# Nanobody mutants against a putative pterin-4-alpha-carbinolamine dehydratase

Target, a putative pterin-4-alpha-carbinolamine dehydratase: MNRLSASERQAALRELPGWLELEEREAIGRSYQFKDFSEAFGFMTRVALAAEKADHHPEWRNVYRTVDVVLTTHDAGGVTERDVKLAKAMDAIAERCGAR

Starting nanobody (numbered sequentially, not by an antibody scheme): QWQLVESGGGLVQAGGSLRLSCTASGRIFSIKAMGWYRQTAGNEREWVAYIERDGSTDYADSVKGRFTISRDNAKNTVYLQMNSLKPEDTAVYYCAAYLFSLRWGLGRKGVLSWGQGTPVTVSS

Structure prediction before any mutation:
Amino acid sequence: MNRLSASERQAALRELPGWLELEEREAIGRSYQFKDFSEAFGFMTRVALAAEKADHHPEWRNVYRTVDVVLTTHDAGGVTERDVKLAKAMDAIAERCGAR
Amino acid sequence: QWQLVESGGGLVQAGGSLRLSCTASGRIFSIKAMGWYRQTAGNEREWVAYIERDGSTDYADSVKGRFTISRDNAKNTVYLQMNSLKPEDTAVYYCAAYLFSLRWGLGRKGVLSWGQGTPVTVSS
Repeated sequence: MNRLSASERQAALRELPGWLELEEREAIGRSYQFKDFSEAFGFMTRVALAAEKADHHPEWRNVYRTVDVVLTTHDAGGVTERDVKLAKAMDAIAERCGAR
Repeated sequence: QWQLVESGGGLVQAGGSLRLSCTASGRIFSIKAMGWYRQTAGNEREWVAYIERDGSTDYADSVKGRFTISRDNAKNTVYLQMNSLKPEDTAVYYCAAYLFSLRWGLGRKGVLSWGQGTPVTVSS
């Protein structure tokens, strides 16, 4: 599992418009807003199933209708294709849950 | 696609005041908090103050009572009013933007972006 280069990360992020790189840590992050807690939790539940199937899990925090997410691959010491793939899955699930 | 631009630094005598500003442009609605750090040569950046989107603030002990952070959401600008300046406040001051609320506790690791820095020199 290989850490993406800077150019590879930039190319991937062009397909992930809501995601940004963190400056002090090789990771990508996004915040999602939902209508209410029920939708936020539904999003997290669906993401949890996808993450478990991929054997790749986010660092995340939920407060009420907000879900904050950081993706990175510990074993690689940075962002990998697994992070990008999970980010895309999260965006698709979030859209179906009415995220902003 | 977005940036932080600081201004307001300069040379000032001890006991004087300066007001730093930092304006964010681009995708600014992703930012949940902004703050200030400072750095002297050979040392790591030291946290100074932050302000959350909801207006909540916090300060390093070394500046409490002398510095005030504020935010103008209409201008996407954060200010650091520095009063009663001391020579030990001499540093390059950096604006920081945070993707998430500081309440998550990520600290410096949650910094999304830094400004280029604005030098402040406080003479004796």

All structures and binding effects described here were computed, not measured.

## F100K/K109Y

The F100K/K109Y mutant ranked far worse than the starting design, the initial baseline. In the binder's CDR3, Phe100 had rested against target Gly29, Arg30, Asp68 and Val70, while Lys109 only grazed target Leu22, Glu24 and Arg25. The mutant could not be placed reliably on the target. Replacing a packed ring with a charged side chain was a plausible cause, although the two changes were not separated.

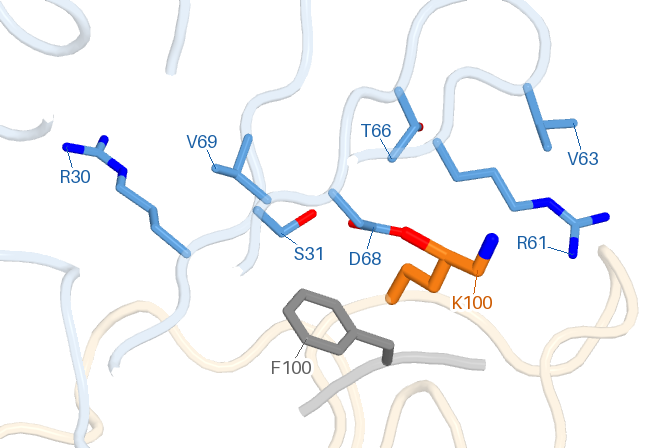
F100K, with the old side chain in gray, the new one in orange and target residues, including Arg30, Ser31 and Asp68, in blue. These views use one predicted model apiece and draw its polar contacts as dashes; the description keeps to bonds found in a majority of the models.

## L99H/V111A

Predicted binding was greatly reduced by L99H/V111A, and no dependable binding mode emerged. In CDR3, Leu99 had packed against target Leu22 and Gly29, and Val111 had formed a backbone-to-backbone hydrogen bond with target Glu23. Alanine retains those backbone groups, so the more polar histidine at a hydrophobic contact seemed the likelier problem, though this was unproven.

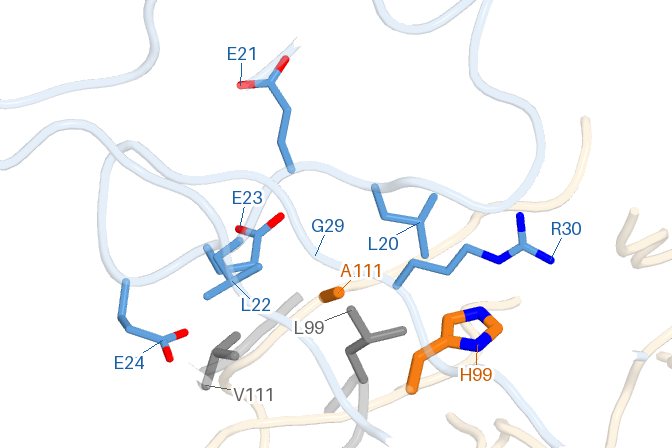
L99H/V111A near target Leu20, Leu22, Glu23 and Gly29.

## L112N

L112N underperformed the baseline in silico by a wide margin. Leu112 of CDR3 had lain against target Leu20, and with asparagine there the modelled complex became uncertain. A small polar amide was probably a poor partner for this hydrophobic loop residue.

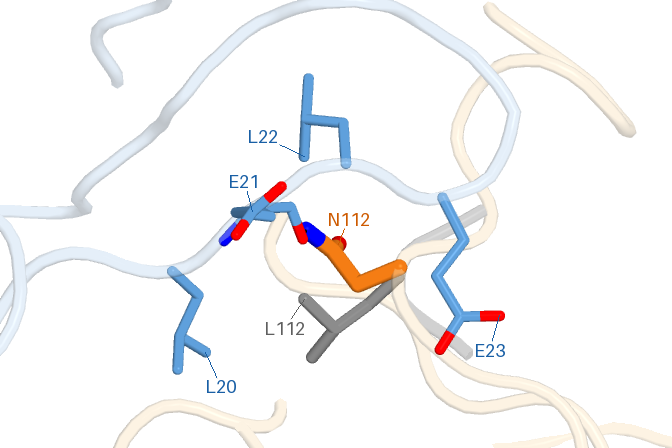
L112N beside target Leu20, Glu21, Leu22 and Glu23.

## F100L/L112F

The F100L/L112F mutant ranked far worse. It removed the binder's aromatic ring from target Gly29, Arg30, Asp68 and Val70 and introduced one at the position facing target Leu20. Both side chains remained hydrophobic, yet no convincing complex was obtained. Shape therefore appeared to matter, but this mutant alone could not show at which position.

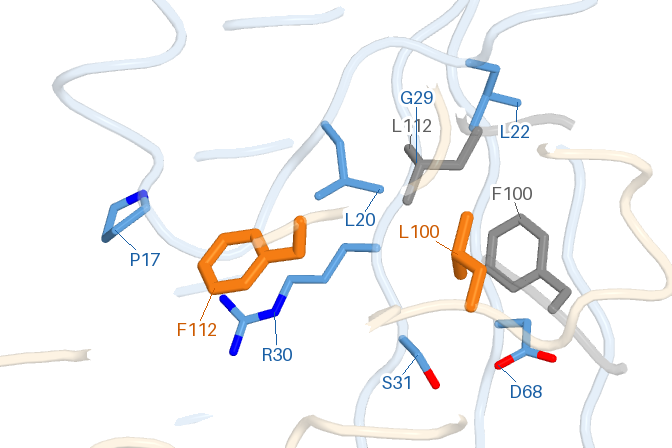
F100L/L112F with target Leu20, Gly29, Arg30 and Asp68.

## W104E/V111Y

W104E/V111Y sharply reduced predicted binding and left the nanobody's placement unresolved. Trp104 of CDR3 had spanned target strand residues Glu59, Trp60, Arg61, Asp68 and Val70. Glutamate would give up that broad surface and put a negative charge near two acidic residues. Tyr111 may also have disturbed the binder's backbone bond to target Glu23.

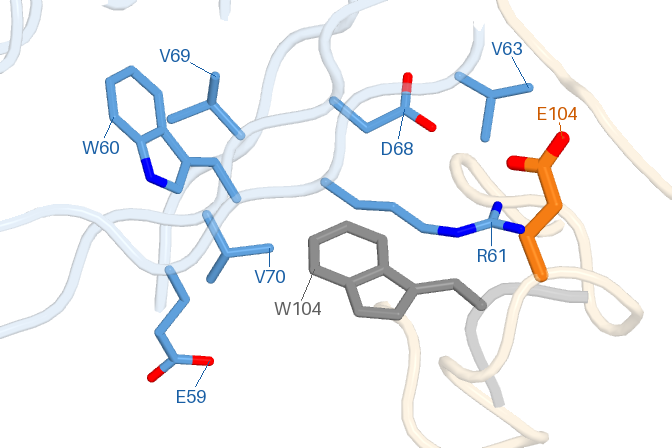
W104E, with the mutant overlaid on the baseline pose, near target Glu59, Trp60, Arg61, Asp68 and Val70.

## R108H

R108H ranked worse than the baseline. Arg108 of CDR3 had packed against target Glu24 and formed a salt bridge with it, whereas histidine scarcely reached that residue. Histidine is shorter and mostly uncharged at neutral pH, so the lost ion pair was the likely cost.

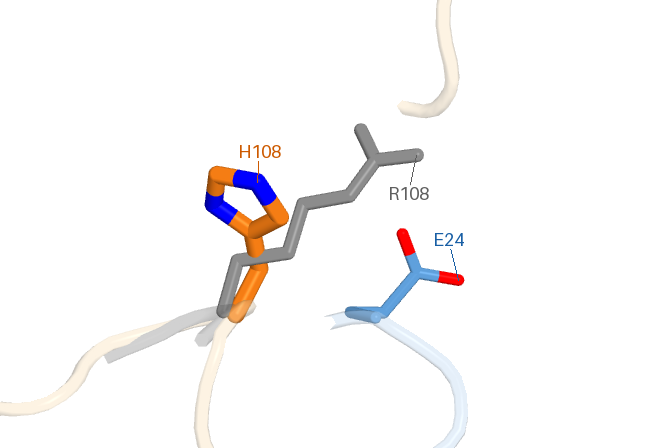
R108H beside target Glu24.

## K32Y/L112K

With K32Y/L112K, predicted binding was greatly reduced and no trustworthy pose remained. Lys32 of CDR1 had made a hydrogen bond to target Ser31 and a salt bridge to target Asp68. Tyrosine could not supply that charge, while the binder's new Lys112 put a charge where leucine had met target Leu20. Either change could have been responsible.

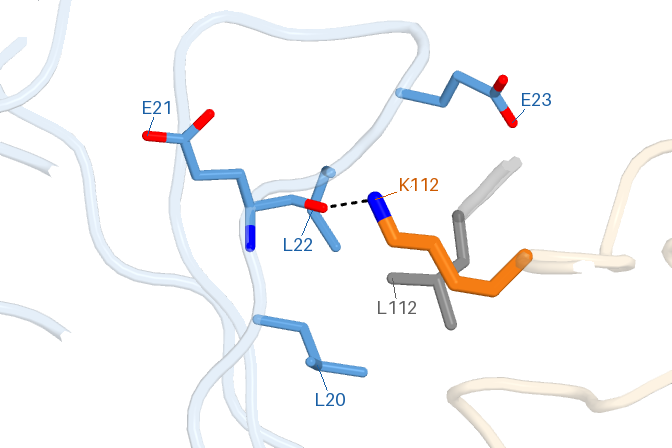
L112K near target Leu20, Glu21, Leu22 and Glu23.

## L102F

Predicted binding was essentially unchanged by L102F, which was not kept. Neither leucine nor phenylalanine at this CDR3 position made a persistent contact with the target, which probably explained the tolerance. The binder's framework residue Trp114 gained a backbone hydrogen bond to target Glu23, without evident benefit.

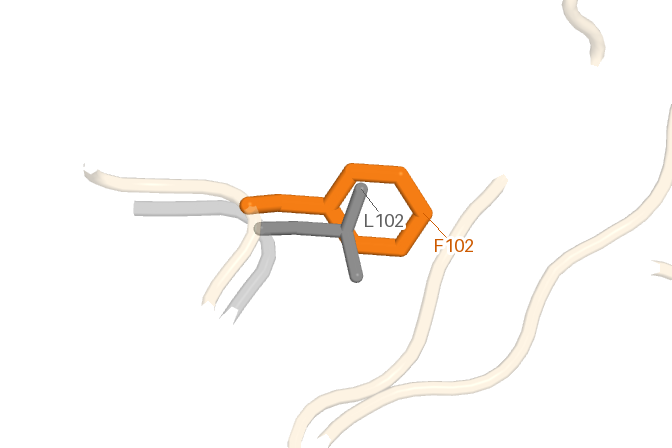
L102F, with no target residue near enough to be drawn.

## R103Q

R103Q ranked about level with the baseline and was not carried forward. Arginine and glutamine at this CDR3 position each only brushed target Arg61. Removing a positive charge near another might have helped, but the contact was apparently too marginal to matter.

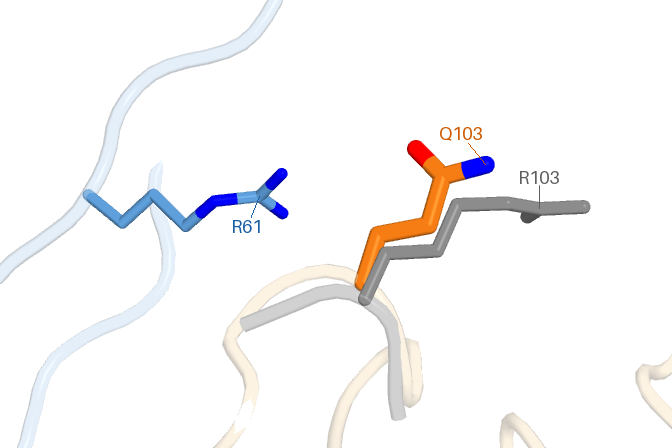
R103Q beside target Arg61.

## R103W/W104L

The R103W/W104L mutant strongly underperformed in silico and had no well-defined position on the target. Leucine probably could not cover the surface that binder Trp104 had occupied across target Glu59, Trp60, Arg61, Asp68 and Val70. A tryptophan at the binder's peripheral position 103 did not compensate and may have carried its own cost.

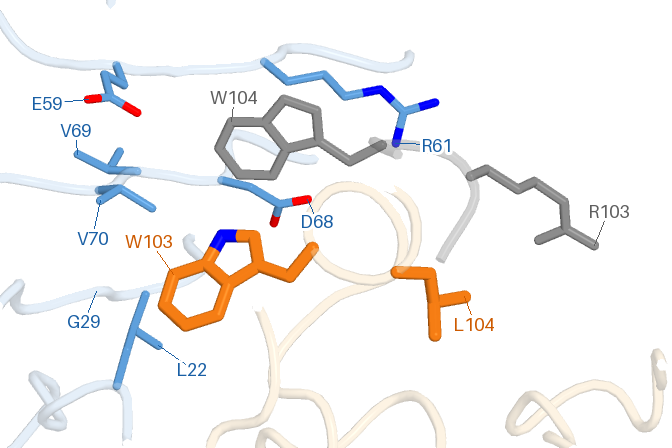
R103W/W104L, with the mutant overlaid on the baseline pose, near target Glu59, Arg61, Asp68 and Val70.

## L112F

L112F alone outperformed the starting design in silico and became the baseline. Binder Phe112 packed against target Leu20 as leucine had, and its larger, flatter surface presumably fitted that residue better. This result also pointed to F100L as the damaging change in the earlier F100L/L112F mutant.

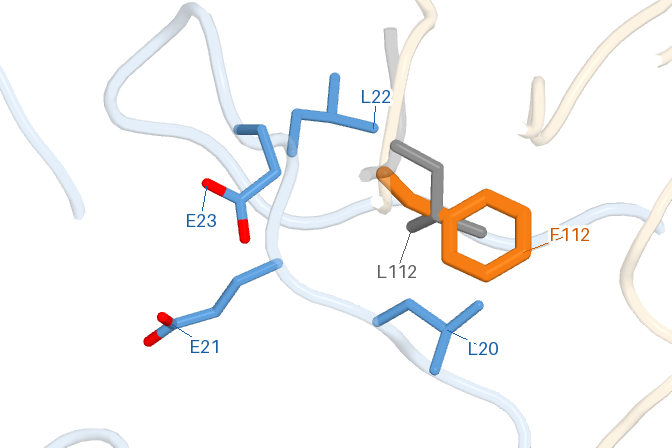
L112F with target Leu20, Glu21, Leu22 and Glu23.

## S30Y/K32R

Adding S30Y/K32R improved predicted binding, and both changes joined L112F in the baseline. In CDR1, Ser30 had only skimmed target Leu20, whereas Tyr30 packed against target Gly18 and Leu20 and hydrogen-bonded to the backbone of target Pro17. Binder Arg32 kept the hydrogen bond to target Ser31 and formed a salt bridge with target Asp68, which lysine had made in the starting model but not in the L112F model.

Elsewhere, binder Arg27 lost its bond to target Pro17, and binder Phe100 lost a contact with target Ser31. The gains appeared to outweigh these losses, although this mutant could not apportion the benefit between the two changes.

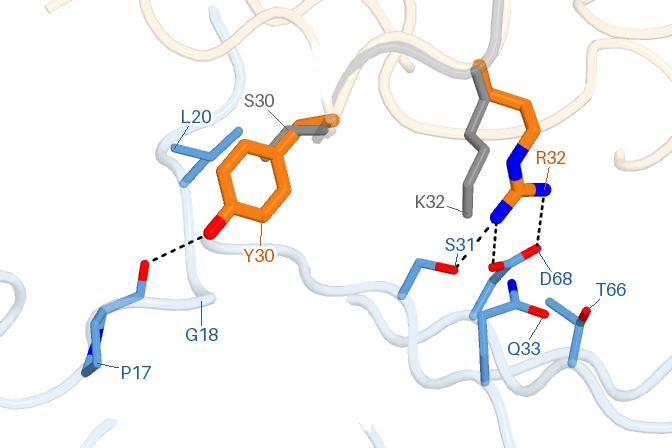
S30Y/K32R with target Pro17, Gly18, Leu20, Ser31 and Asp68.

## R32K

The R32K reversion ranked worse, so arginine stayed. Binder Lys32 still hydrogen-bonded to target Ser31 but lacked the salt bridge to target Asp68, and a new contact between binder Phe100 and target Arg30 did not make up the difference. With binder Tyr30 held constant, this isolated a contribution from arginine, whose longer reach and broad guanidinium group may engage both target residues more readily.

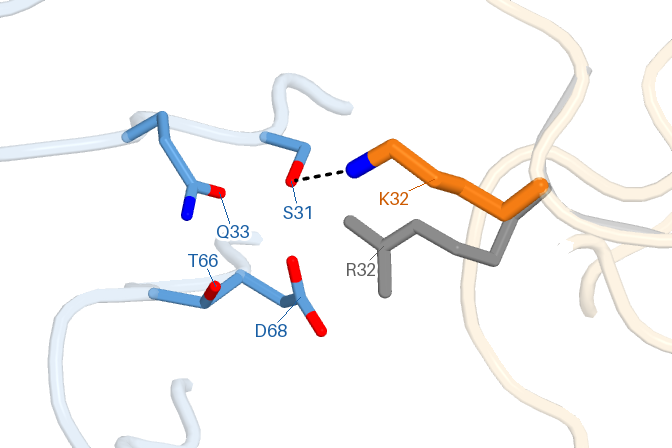
R32K near target Ser31, Gln33, Thr66 and Asp68.

## L106P

L106P greatly reduced predicted binding. Leu106 of CDR3 had made only glancing contact with target Val70, and proline made no lasting contact. The larger losses lay elsewhere, as binder Leu99, Phe100 and Trp104 parted from target Leu22, Gly29 and Glu59, respectively. Proline restricts the backbone and lacks an amide hydrogen, so it probably distorted the loop that presented these side chains.

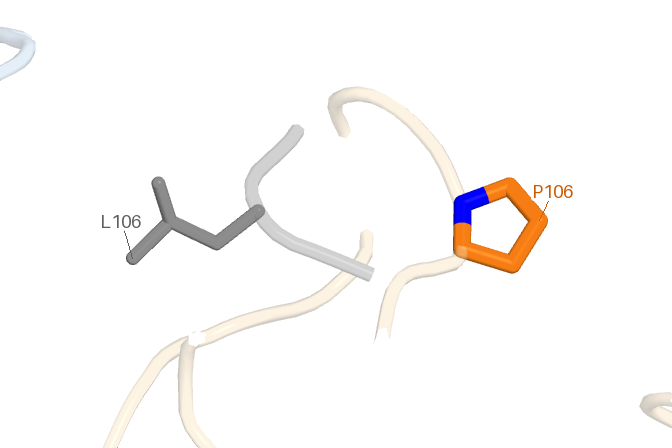
L106P, with the baseline binder overlaid on the mutant pose and no target residue close enough to show.

## W104H/V111H

The W104H/V111H mutant ranked far worse. Binder His104 lay against target Val63 instead of the broad patch that tryptophan had covered. Binder His111 lost the backbone bond to target Glu23 and only lightly met target Leu22.

Binder Tyr30 shifted from target Leu20 to Pro17, and binder Arg32 lost its salt bridge. Binder Leu99 left target Leu22 and, along with Phe100, gained contact with target Arg30. This suggested a displaced interface, attributable to neither change alone.

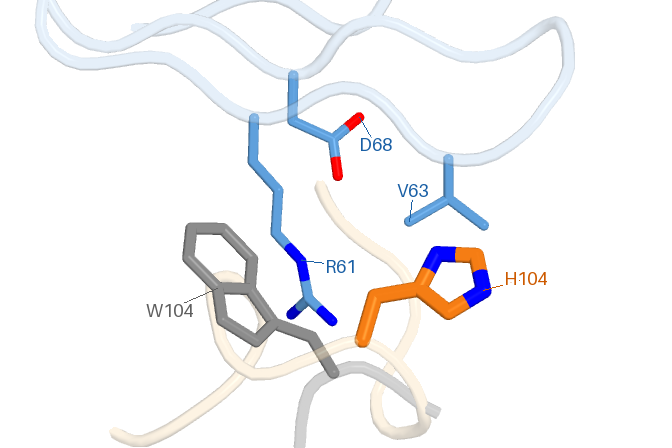
W104H, with the baseline binder overlaid on the mutant pose, near target Arg61, Val63 and Asp68.

## L99Q

L99Q underperformed heavily in silico, yielding no reliable complex. Glutamine is close to leucine in size, so its polarity was the probable mismatch where binder Leu99 had met target Leu22 and Gly29. This agreed with the earlier suspicion about histidine at the same position.

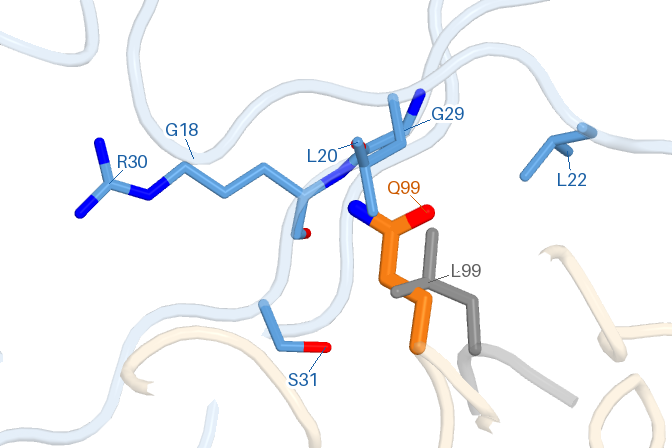
L99Q among target Leu20, Leu22, Gly29 and Arg30.

## R32N/K109R

Predicted binding was much reduced with R32N/K109R, and the mutant's pose was uncertain. Asparagine is short and neutral, so it could not reproduce the salt bridge from binder Arg32 to target Asp68. K109R conserved the charge at a marginal contact and seemed the milder change, but it was not tested alone.

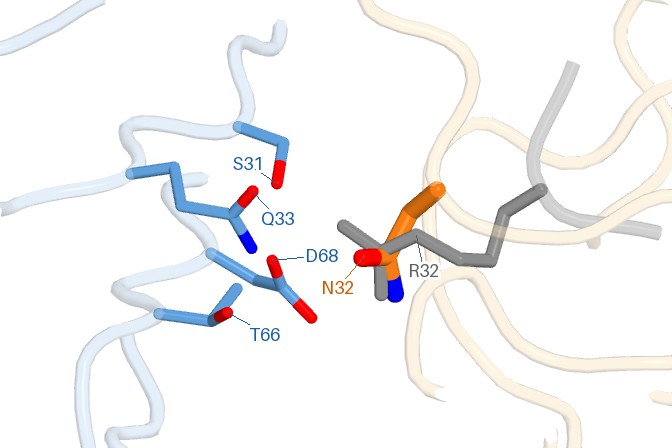
R32N near target Ser31, Gln33, Thr66 and Asp68.

## K109D/F112M

K109D/F112M ranked far worse than the baseline. Binder Asp109 packed against target Arg25, which lysine had only grazed, and formed a salt bridge with it, but also sat near the like charge of target Glu59. Binder Met112 kept the contact with target Leu20.

Binder Leu99, Phe100 and Trp104 gained contacts with target Arg30, Ser31 and Arg61, respectively. However, the first two left target Leu22 and Gly29, and binder Arg32 lost its salt bridge. The new ion pair apparently could not offset this rearrangement, which either change might have caused.

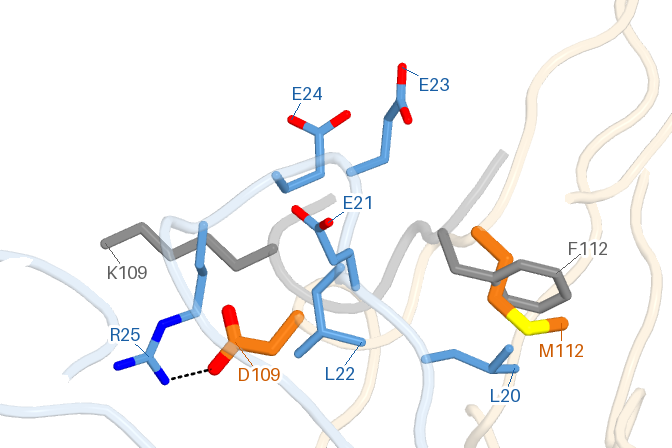
K109D/F112M with target Leu20, Leu22, Glu24 and Arg25.

## R32K/K109G

The R32K/K109G mutant underperformed in silico by a large margin. Binder Lys32 again kept the bond to target Ser31 without the salt bridge to Asp68, while Gly109 retained faint contacts with target Leu22, Glu24 and Arg25. Binder Leu99, Phe100 and Trp104 lost target Leu22, Gly29 and Glu59, and new contacts formed with target Ser31, Arg61 and Val63. The drop exceeded that of R32K alone, suggesting an added cost from glycine, perhaps through a looser CDR3.

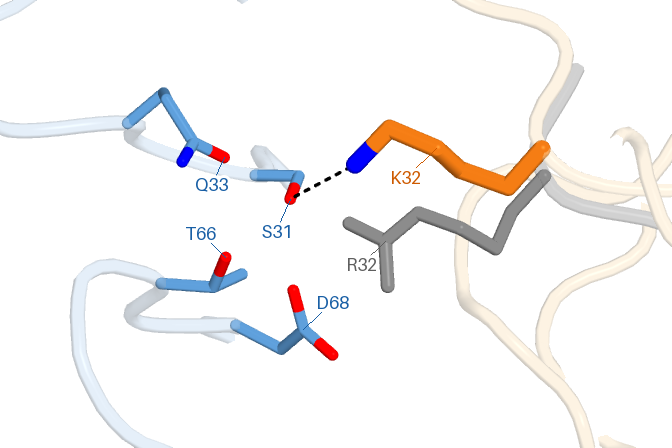
R32K in the double mutant, near target Ser31, Gln33, Thr66 and Asp68.

## S30Y/K32R/L112F

The best design carried S30Y/K32R/L112F. It ranked far better than the starting nanobody, and its interface was predicted with moderate confidence.

Final sequence: QWQLVESGGGLVQAGGSLRLSCTASGRIFYIRAMGWYRQTAGNEREWVAYIERDGSTDYADSVKGRFTISRDNAKNTVYLQMNSLKPEDTAVYYCAAYLFSLRWGLGRKGVFSWGQGTPVTVSS

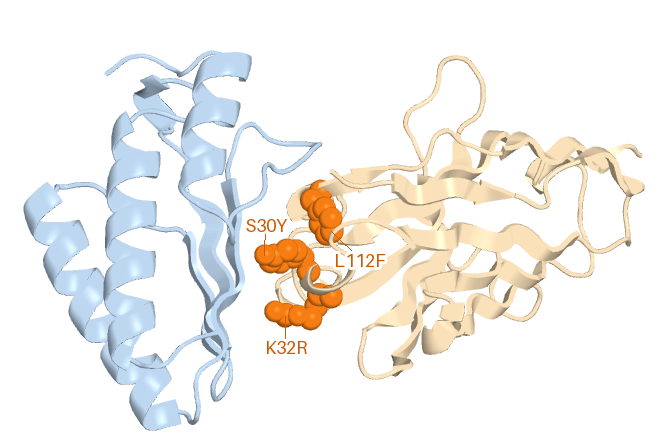
The whole final complex, with the target in pale blue, the binder in pale orange and the S30Y/K32R/L112F side chains as orange spheres.

The predictions favored a hydrophobic CDR3 core, with binder Leu99 on target Leu22 and Gly29, Phe100 on target Gly29, Asp68 and Val70, and Trp104 across target Glu59 to Arg61, Asp68 and Val70. Around target Leu20 they favored aromatic rings: binder Phe112 and possibly Tyr30, which was never tested alone. Arginine was preferred at binder positions 32 and 108, paired with target Asp68 and Glu24. The binder's Val111 backbone and framework Trp114 also held the target loop at Glu23 and Glu24.

Binder positions 102 and 103 each tolerated a single change without gain. The predictions disfavored polar side chains at binder positions 99 and 112, loss of either salt bridge and, judging from double mutants, replacement of the large rings at 100 and 104. They also argued against proline at 106 and probably glycine at 109, where residues with little target contact may still maintain the shape of CDR3.